Nanobody substitutions against a Pseudomonas viridiflava type VI secretion protein

The site posed a problem of mixed chemistry: its helices set aromatic and aliphatic side chains beside charges of both signs. Covering such a surface strips water from oily and charged groups alike, and the charged ones then need new partners. The target was a type VI secretion system domain-containing protein from Pseudomonas viridiflava, possibly a single domain of it, and the binder was a 122-residue nanobody. Every structure here was modelled, and every verdict on binding was a prediction from those models, not a measurement.

Target sequence: TPFADPATRAWVAASVMPHLQTNSAPRKVEVADTQPAWEVALEAALPILRKDGLKAAVQLLKQGLQKAQGGRARFFWQFALARLCFVAKKYELAKAQLETLDQTLQESGLHAWEPDLALGVLHLLHSCCELLPQNHVVRERKEEIYRRLCHLGLEVVLE

Starting nanobody: QVQLQESGGGLVQAGGSLRLSCAKSGRSVNIYKMGWFRQAPGKEREFVAAINLFSGSTNYADSVKGRFTILRDKGMNTAYLQMNSLEPEDTAVYYCAASLDGDLLGGDDTFWGQGTQVTVSS

The predicted pose of the binder on its target:
């Protein structure tokens, strides 16, 4: 056969028996082991964050954002930036970026097509609100996000 | 503080299957990655599998590829490890790990469970 390697044969078998693919990506030869570029960059930025600070780490992600083609790709790179700020404990900065992403989700209708993305943005945004100094504005925003999480979570569960 | 609770371990014959679960509880913390490690008696703890809770991307140790599958629930609070075609060499205590930053082996934001025993008899 052109593929003597057992992992390659397992990938082929998983690809032609779709009824065995329930809740996860196919058991390909881990071709999907190749992470999206934004994910690779975020993980590479974490040691830089620890050694050289947030500004240095952000530059790595900004380079990827500048090269991103299309709104969906730019969304993921912007999420990676927000996540980096969150890990750096810059919750006001992370929140600002996540608010922009939330607006993008709502304006594009992407939340209807990609509920897991919407859930991820709202979860992180809620976490930022929990970790910021509490005042009237922050508490009201947190409560609003929580109500949206409940509605989005129920919709995902019901489907 | 985040608490991780493993379940699903036990004794199984070679060729059999088990599913491990790891549930996150405690303080609300946005976990980025979860994974499984294992430690056999007298050996160092070794990586088994990990999943990015946002993207769904998975990674596996070569020794388990094609046999084990890591999964997440939609609520991002539970990770599962489906273990098929188990071999005696898979016998170990299996530990769940969770990370805020994706570095499951290091950093201040990595949390560990207590472990669950998996024993594969020949």
């Amino acid at each position: 056969t052109p593929f003597a390697d057992p992992a390659t044969r397992a990938w082929v078998a998983a690809s032609v028996m779709p009824h065995l693919q329930t809740n996860s990506a196919p058991r390909k030869v881990e071709v999907a082991d190749t992470q999206p570029a934004w994910e690779v960059a975020l993980e590479a930025a974490l040691p830089i964050l620890r050694k050289d600070g947030l500004k240095a780490a952000v530059q790595l992600l900004k380079q990827g954002l500048q090269k991103a083609q299309g709104g969906r790709a730019r969304f993921f790179w912007q999420f990676a930036l927000a996540r980096l700020c969150f890990v750096a404990k810059k919750y006001e900065l992370a929140k600002a970026q996540l608010e922009t992403l939330d607006q993008t989700l709502q304006e594009s209708g992407l939340h209807a097509w990609e509920p897991d993305l919407a859930l991820g943005v709202l979860h992180l945004l809620h976490s930022c609100c929990e970790l910021l100094p509490q005042n009237h504005v922050v508490r009201e925003r947190k409560e609003e996000i929580y109500r949206r999480l409940c509605h989005l979570g129920l919709e995902v569960v019901l489907e | 503080q985040v608490q991780l609770q493993e379940s699903g371990g036990g004794l199984v014959q070679a060729g059999g299957s088990l599913r491990l679960s790891c549930a996150k509880s405690g303080r609300s913390v946005n976990i980025y990655k979860m994974g499984w490690f294992r430690q056999a008696p007298g050996k160092e703890r070794e990586f088994v599998a990990a999943i990015n809770l946002f993207s769904g991307s998975t990674n596996y140790a070569d020794s388990v590829k094609g046999r084990f599958t890591i999964l997440r629930d939609k609520g991002m609070n539970t990770a599962y490890l489906q273990m098929n075609s188990l071999e005696p060499e898979d016998t170990a205590v299996y530990y769940c790990a969770a990370s805020l930053d994706g570095d499951l082996l290091g950093g201040d934001d990595t949390f560990w469970g207590q472990g669950t025993q998996v024993t594969v008899s020949s």

Residues were numbered sequentially along each chain, not by an antibody scheme. All substitutions were in the binder, and each design was built on and compared with the best so far, called the parent.

Design 1 changed Phe54 to Arg in CDR2. The phenyl ring had nestled among target Trp38, Phe76, Phe79, Leu117 and Gly120. Were the binder to take on this arginine, the predicted result would be a large loss of binding. No reliable pose emerged, probably because this hydrophobic pocket could not compensate for burying a charge.

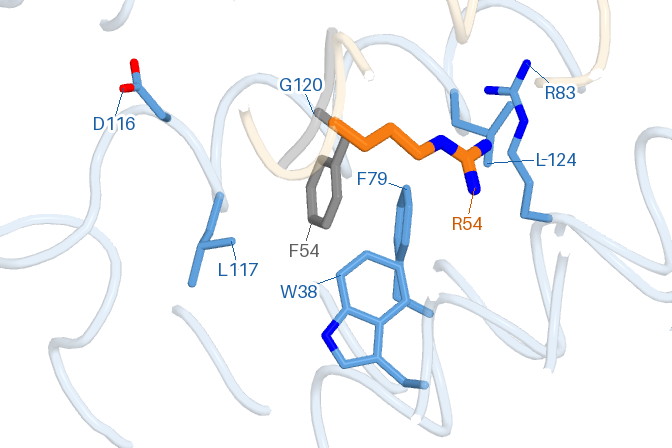
Phe54 (gray) to Arg (orange), overlaid on the parent's pose, with target residues including Trp38, Phe79 and Leu117 in blue. Here and below, any dashes link polar atoms that lie close in one sampled model; the text counts only contacts that most of the models share.

Design 2 changed Asn30 to Glu and Tyr32 to Asn in CDR1, along with Phe54 to Asn. Asn30 had hydrogen-bonded to target Arg83 and touched Phe86 and Leu124, while Tyr32 had rested on target Leu42 and Arg83. With these introduced, the computed verdict was severe impairment. The binder found no dependable placement, plausibly because small amides could not replace the aromatic packing.

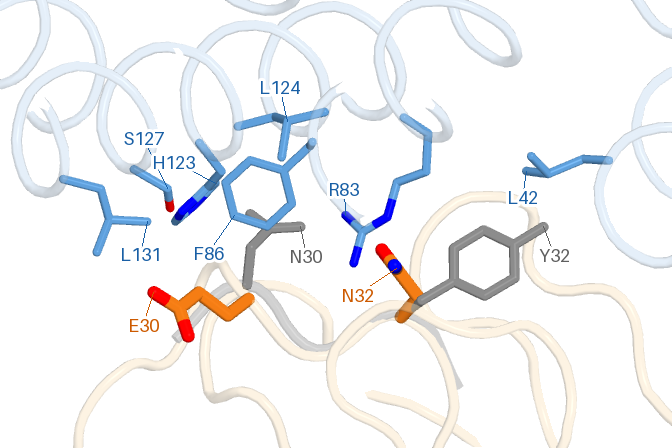
Asn30 to Glu and Tyr32 to Asn on the parent's pose, near target Leu42, Arg83 and Leu124.

Design 3 changed Asn30 to Gln, Lys33 to His and, in CDR3, Gly102 to Trp. Lys33 had formed a salt bridge with target Glu43, and Gly102 had grazed target Leu46. Predicted binding deteriorated sharply against the parent, leaving no trustworthy complex. The lost charge or the added bulk could have been responsible.

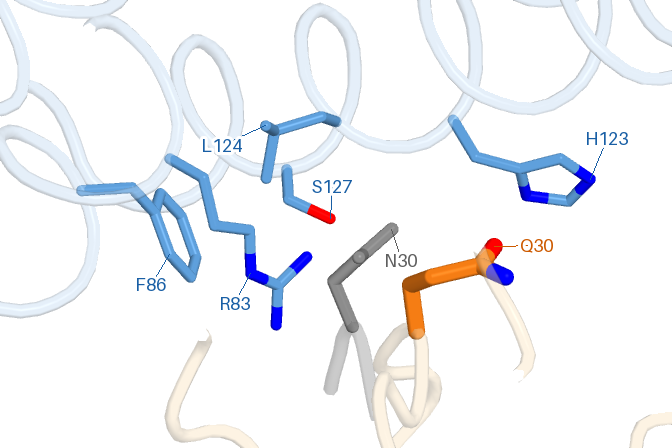
Asn30 to Gln on the parent's pose, near target Arg83, Phe86 and Leu124.

Design 4 changed Asn30 to Arg, Asn52 to His and Leu100 to Phe. Asn30 and the Leu100 backbone had hydrogen-bonded to target Arg83, and Asn52 to target Glu39. A binder carrying this set would be expected to bind far more weakly. Its placement was uncertain, and repulsion between the new arginine and target Arg83 was only one possible cause.

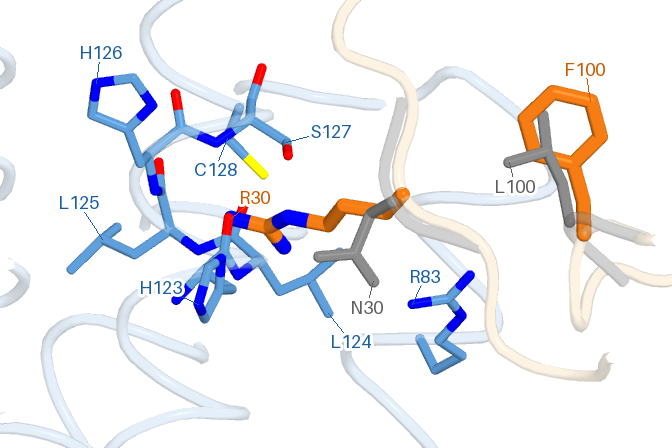
Asn30 to Arg and Leu100 to Phe on the parent's pose, near target Arg83, His123 and Leu124.

Design 5 changed Tyr32 to Arg, Ser57 to Leu and Leu100 to Lys. Tyr32 and Leu100 had both met target Arg83, and Ser57 had hydrogen-bonded to target Glu39. Once these were introduced, the prediction was heavy impairment, with no credible pose. Positive charges near target Arg83 and the missing serine hydroxyl may each have contributed.

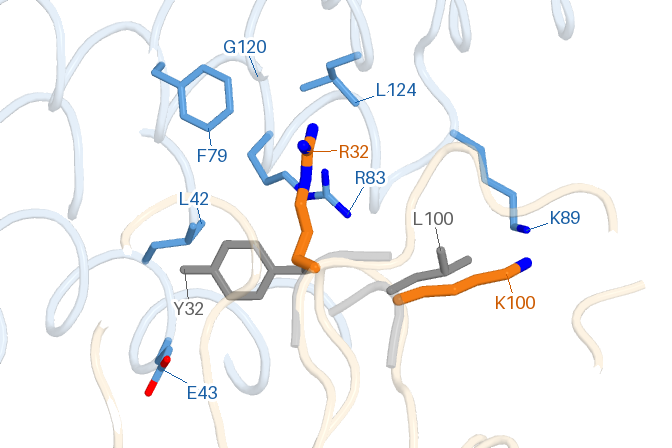
Tyr32 to Arg and Leu100 to Lys on the parent's pose, near target Leu42, Arg83 and Lys89.

Design 6 changed Thr58 to Lys, at a CDR2 position that had only brushed target Asp33. Modelled binding held about steady, and the parent was kept. The pose shifted and binder Lys74 gained a salt bridge to target Asp116, but Lys58 found no lasting partner, suggesting a peripheral position.

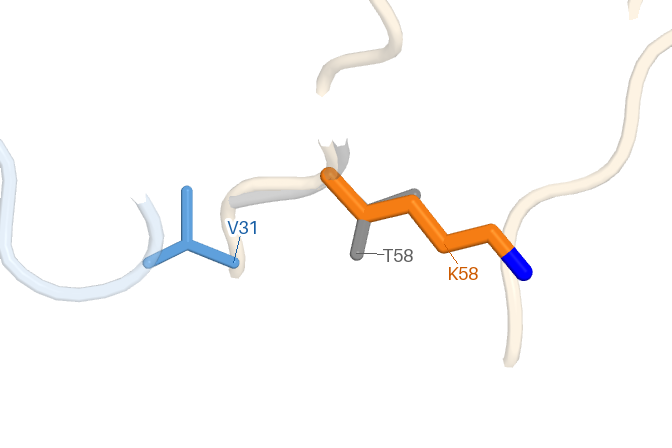
Thr58 to Lys near target Val31, with the parent overlaid on the new pose.

Design 7 changed Asn30 to Tyr, Phe54 to Leu and Asn59 to Ile. Asn59 had lightly touched target Asp33 and Gln35. Were the binder to adopt these, the expected result would be a loss of binding. In a shifted pose, Tyr30 lay against target Arg83, Gly120, His123 and Leu124, with a backbone hydrogen bond to Ser127 but none to Arg83. Leu54 kept target Trp38, Phe79 and Leu117 but lost Phe76 and Gly120, so it may have underfilled the pocket.

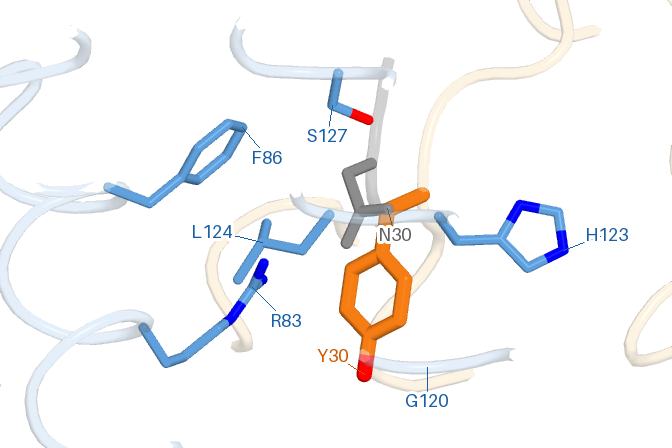
Asn30 to Tyr among target Arg83, His123, Leu124 and Ser127.

Design 8 changed Tyr32 to Ser and Thr58 to Ile, replacing the ring that lay on target Leu42 and Arg83. With this pair, the computed verdict was severe impairment, and no convincing complex formed. Since position 58 had tolerated lysine, the missing ring was the likelier cause.

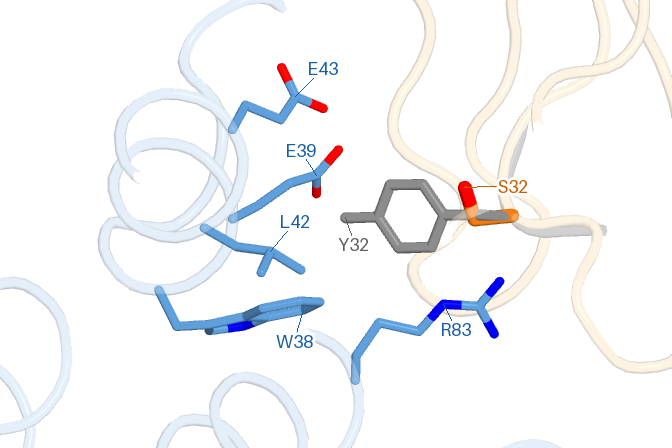
Tyr32 to Ser on the parent's pose, near target Leu42, Glu43 and Arg83.

Design 9 changed Phe54 to Tyr in the pocket and Gly102 to Ile beside target Leu46. Predicted binding stayed about level, so the parent remained. Tyr54 kept target Trp38, Phe79 and Gly120 and hydrogen-bonded to Arg83, while Ile102 reached target Leu42, Leu46 and Val87. The pose moved and binder Asp101 lost its salt bridge to target Arg50, so gains and losses may have cancelled.

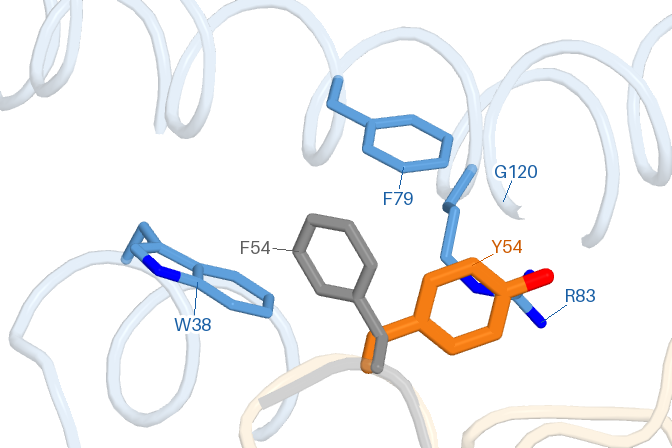
Phe54 to Tyr near target Trp38, Phe79 and Arg83, with the parent overlaid on the new pose.

Design 10 changed Ser55 to Asp and Leu100 to Thr. Ser55 had touched target Trp38 and hydrogen-bonded to Glu39. Taking on both would, by prediction, cost the binder much of its binding. No pose was reliable, and the likeliest explanation was a carboxylate replacing a hydrogen-bond donor next to target Glu39.

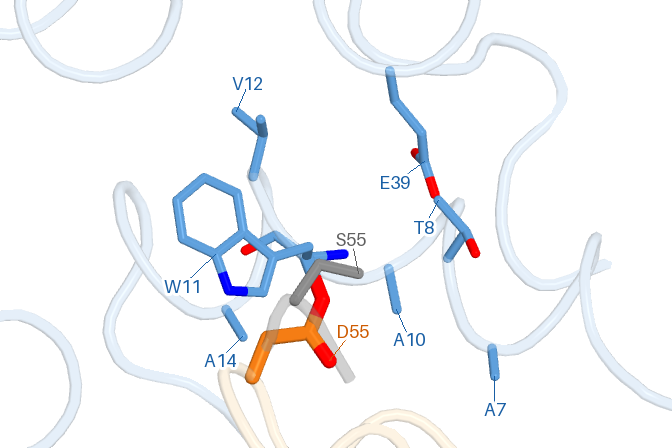
Ser55 to Asp, drawn with target residues including Trp11, Val12 and Glu39.

Design 11 changed Lys33 to Tyr and Phe54 to Trp, altering the partner of target Glu43 and the occupant of the pocket. With both in place, the modelled verdict was a large impairment. The binder had no well-defined position, perhaps because the indole was too large or the lysine's charge was missed.

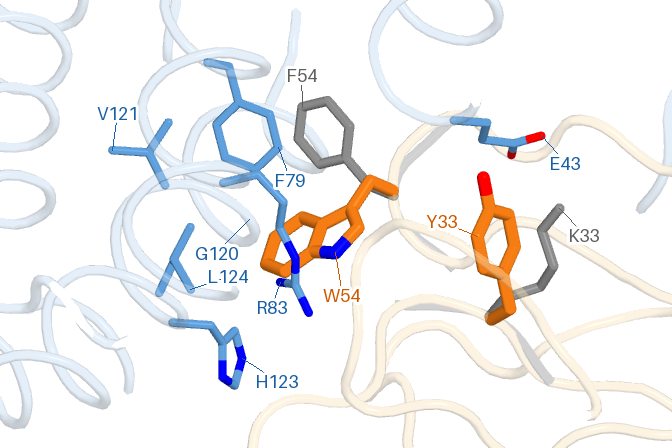
Phe54 to Trp and Lys33 to Tyr on the parent's pose, near target Glu43, Phe79 and Gly120.

Design 12 changed Tyr32 to Phe, over target Leu42 and Arg83, and Asn52 to Arg, where the amide had hydrogen-bonded to target Glu39. Predicted binding improved, and this became the parent. Arg52 formed salt bridges with target Glu39 and Glu43 and lay along Gln35, while Phe32 touched target Leu42, Glu43 and Arg83. The pose shifted, costing binder Asn30 its backbone bond to target Arg83. Pairing with the glutamates probably helped, though neither substitution was tested alone.

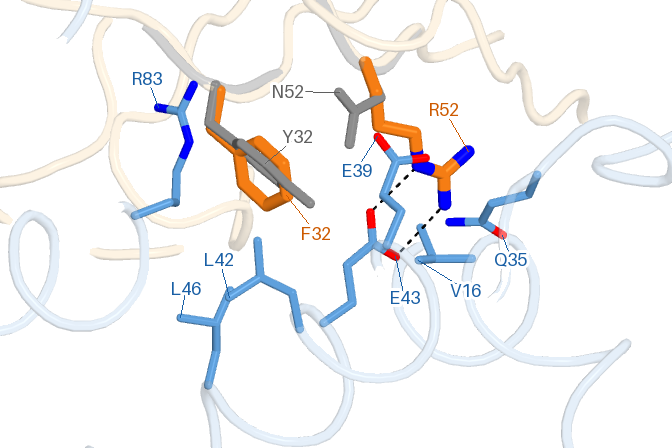
Tyr32 to Phe and Asn52 to Arg near target Glu39, Glu43 and Arg83, with the previous parent overlaid on the new pose.

Design 13 changed Val29 to Ile in CDR1, where valine had only skimmed target His123 and Ser127. Were the binder to gain this extra carbon, the predicted result would be improved binding, and the substitution was carried forward. Ile29 settled against target Leu131, suggesting that its longer reach added hydrophobic packing. As the pose adjusted, binder Lys74 regained contact with target Val156, and binder Asp101 lost its salt bridge to target Arg50.

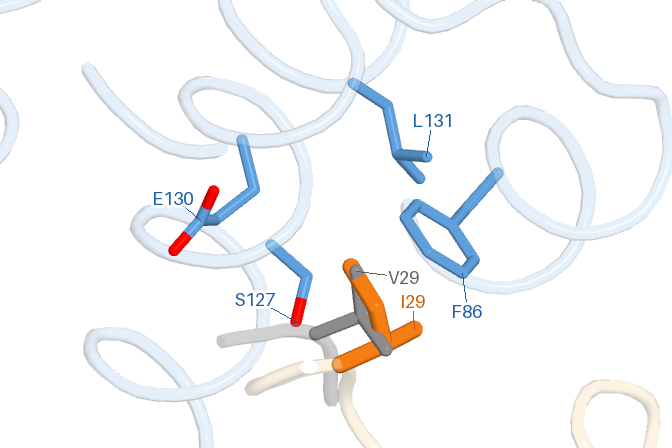
Val29 to Ile near target Phe86, Ser127, Glu130 and Leu131.

Design 14 changed Asn30 to Leu and Leu100 to Lys. In this parent, Asn30 had touched target Leu124 and made a backbone hydrogen bond to Ser127, while Leu100 had scarcely reached target Val87. With these introduced, the computed verdict was severe impairment. In the altered pose, Leu30 met target His123 and Leu124 without that hydrogen bond, and Lys100 remained marginal. These small contact changes did not explain so large a loss.

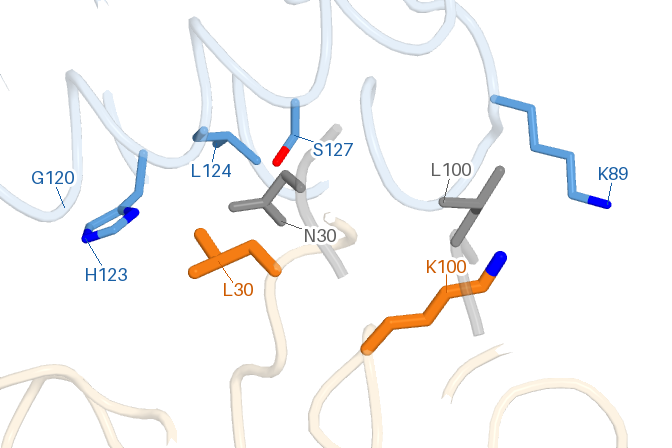
Asn30 to Leu and Leu100 to Lys near target Lys89, His123, Leu124 and Ser127.

Design 15 changed Phe32 back to Tyr, with Leu104 to Phe and Gly106 to Asp in CDR3. Phe32 had by then lain against target Arg83, Phe86, Val87 and Leu124, and the other two had no persistent contacts. Modelled binding improved over the parent, and all three were kept. The pose shifted, and Tyr32 lay on target Leu42, Glu43 and Arg83, hydrogen-bonding to Glu43 as binder Lys33 lost its salt bridge there. The hydroxyl was a plausible contributor, although Phe104 and Asp106, still without stable contacts, could have acted indirectly.

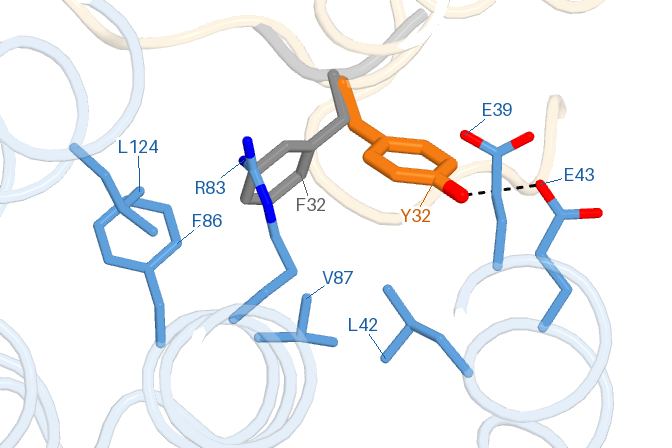
Phe32 to Tyr among target Leu42, Glu43, Arg83 and Phe86.

Design 16 changed Tyr32 to Trp, Ser55 to Thr and Asp103 to Lys. The old residues had bonded to target Glu43, Glu39 and Arg50, respectively. A binder bearing these would be expected to suffer a large loss of binding. It could not be placed with confidence. Reversing the charge opposite target Arg50 probably hurt, and the bulkier residues may have added crowding.

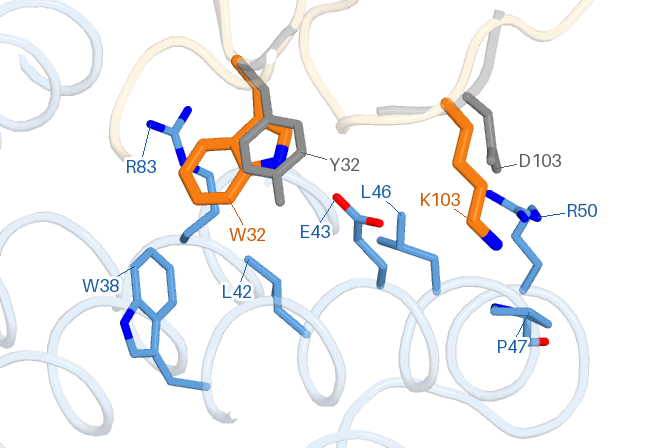
Tyr32 to Trp and Asp103 to Lys on the parent's pose, near target Glu43, Arg50 and Arg83.

Design 15 was the best overall, with predicted binding far better than the start and a confidently modelled interface. It carried Val29 to Ile, Asn52 to Arg, Leu104 to Phe and Gly106 to Asp, with Tyr32 restored.

Final nanobody: QVQLQESGGGLVQAGGSLRLSCAKSGRSINIYKMGWFRQAPGKEREFVAAIRLFSGSTNYADSVKGRFTILRDKGMNTAYLQMNSLEPEDTAVYYCAASLDGDFLDGDDTFWGQGTQVTVSS

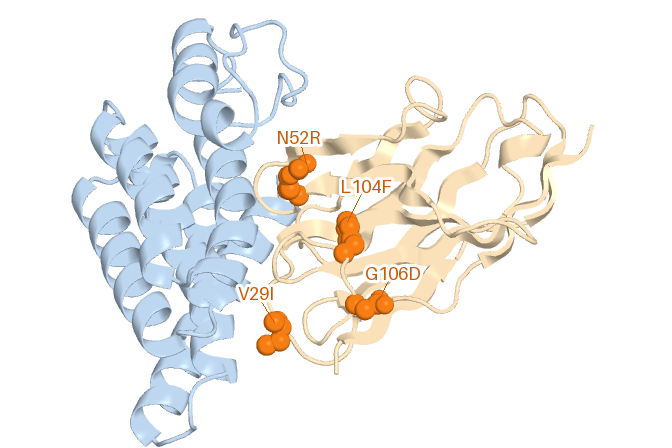
The final complex, with the target pale blue, the binder pale orange and side chains differing from the start as orange spheres.

The predictions favored a single aromatic ring at binder position 54, in the pocket at target Trp38 and Phe79, and another at position 32 against target Arg83. They favored Arg52 facing target Glu39 and Glu43, supported by the small hydroxyl side chains of binder Ser55 and Ser57. At the edges, the preferred model placed hydrophobic Ile29 on target Leu131, and acidic Asp103 and Asp109 opposite target Arg50 and Lys89.

The clearest thing to avoid was arginine in the hydrophobic pocket. On evidence from combined substitutions only, the predictions also disfavored replacing binder Asn30 or Leu100, putting tryptophan or small polar residues at positions 32 and 54, and setting like charges against target Glu39, Arg50 or Arg83.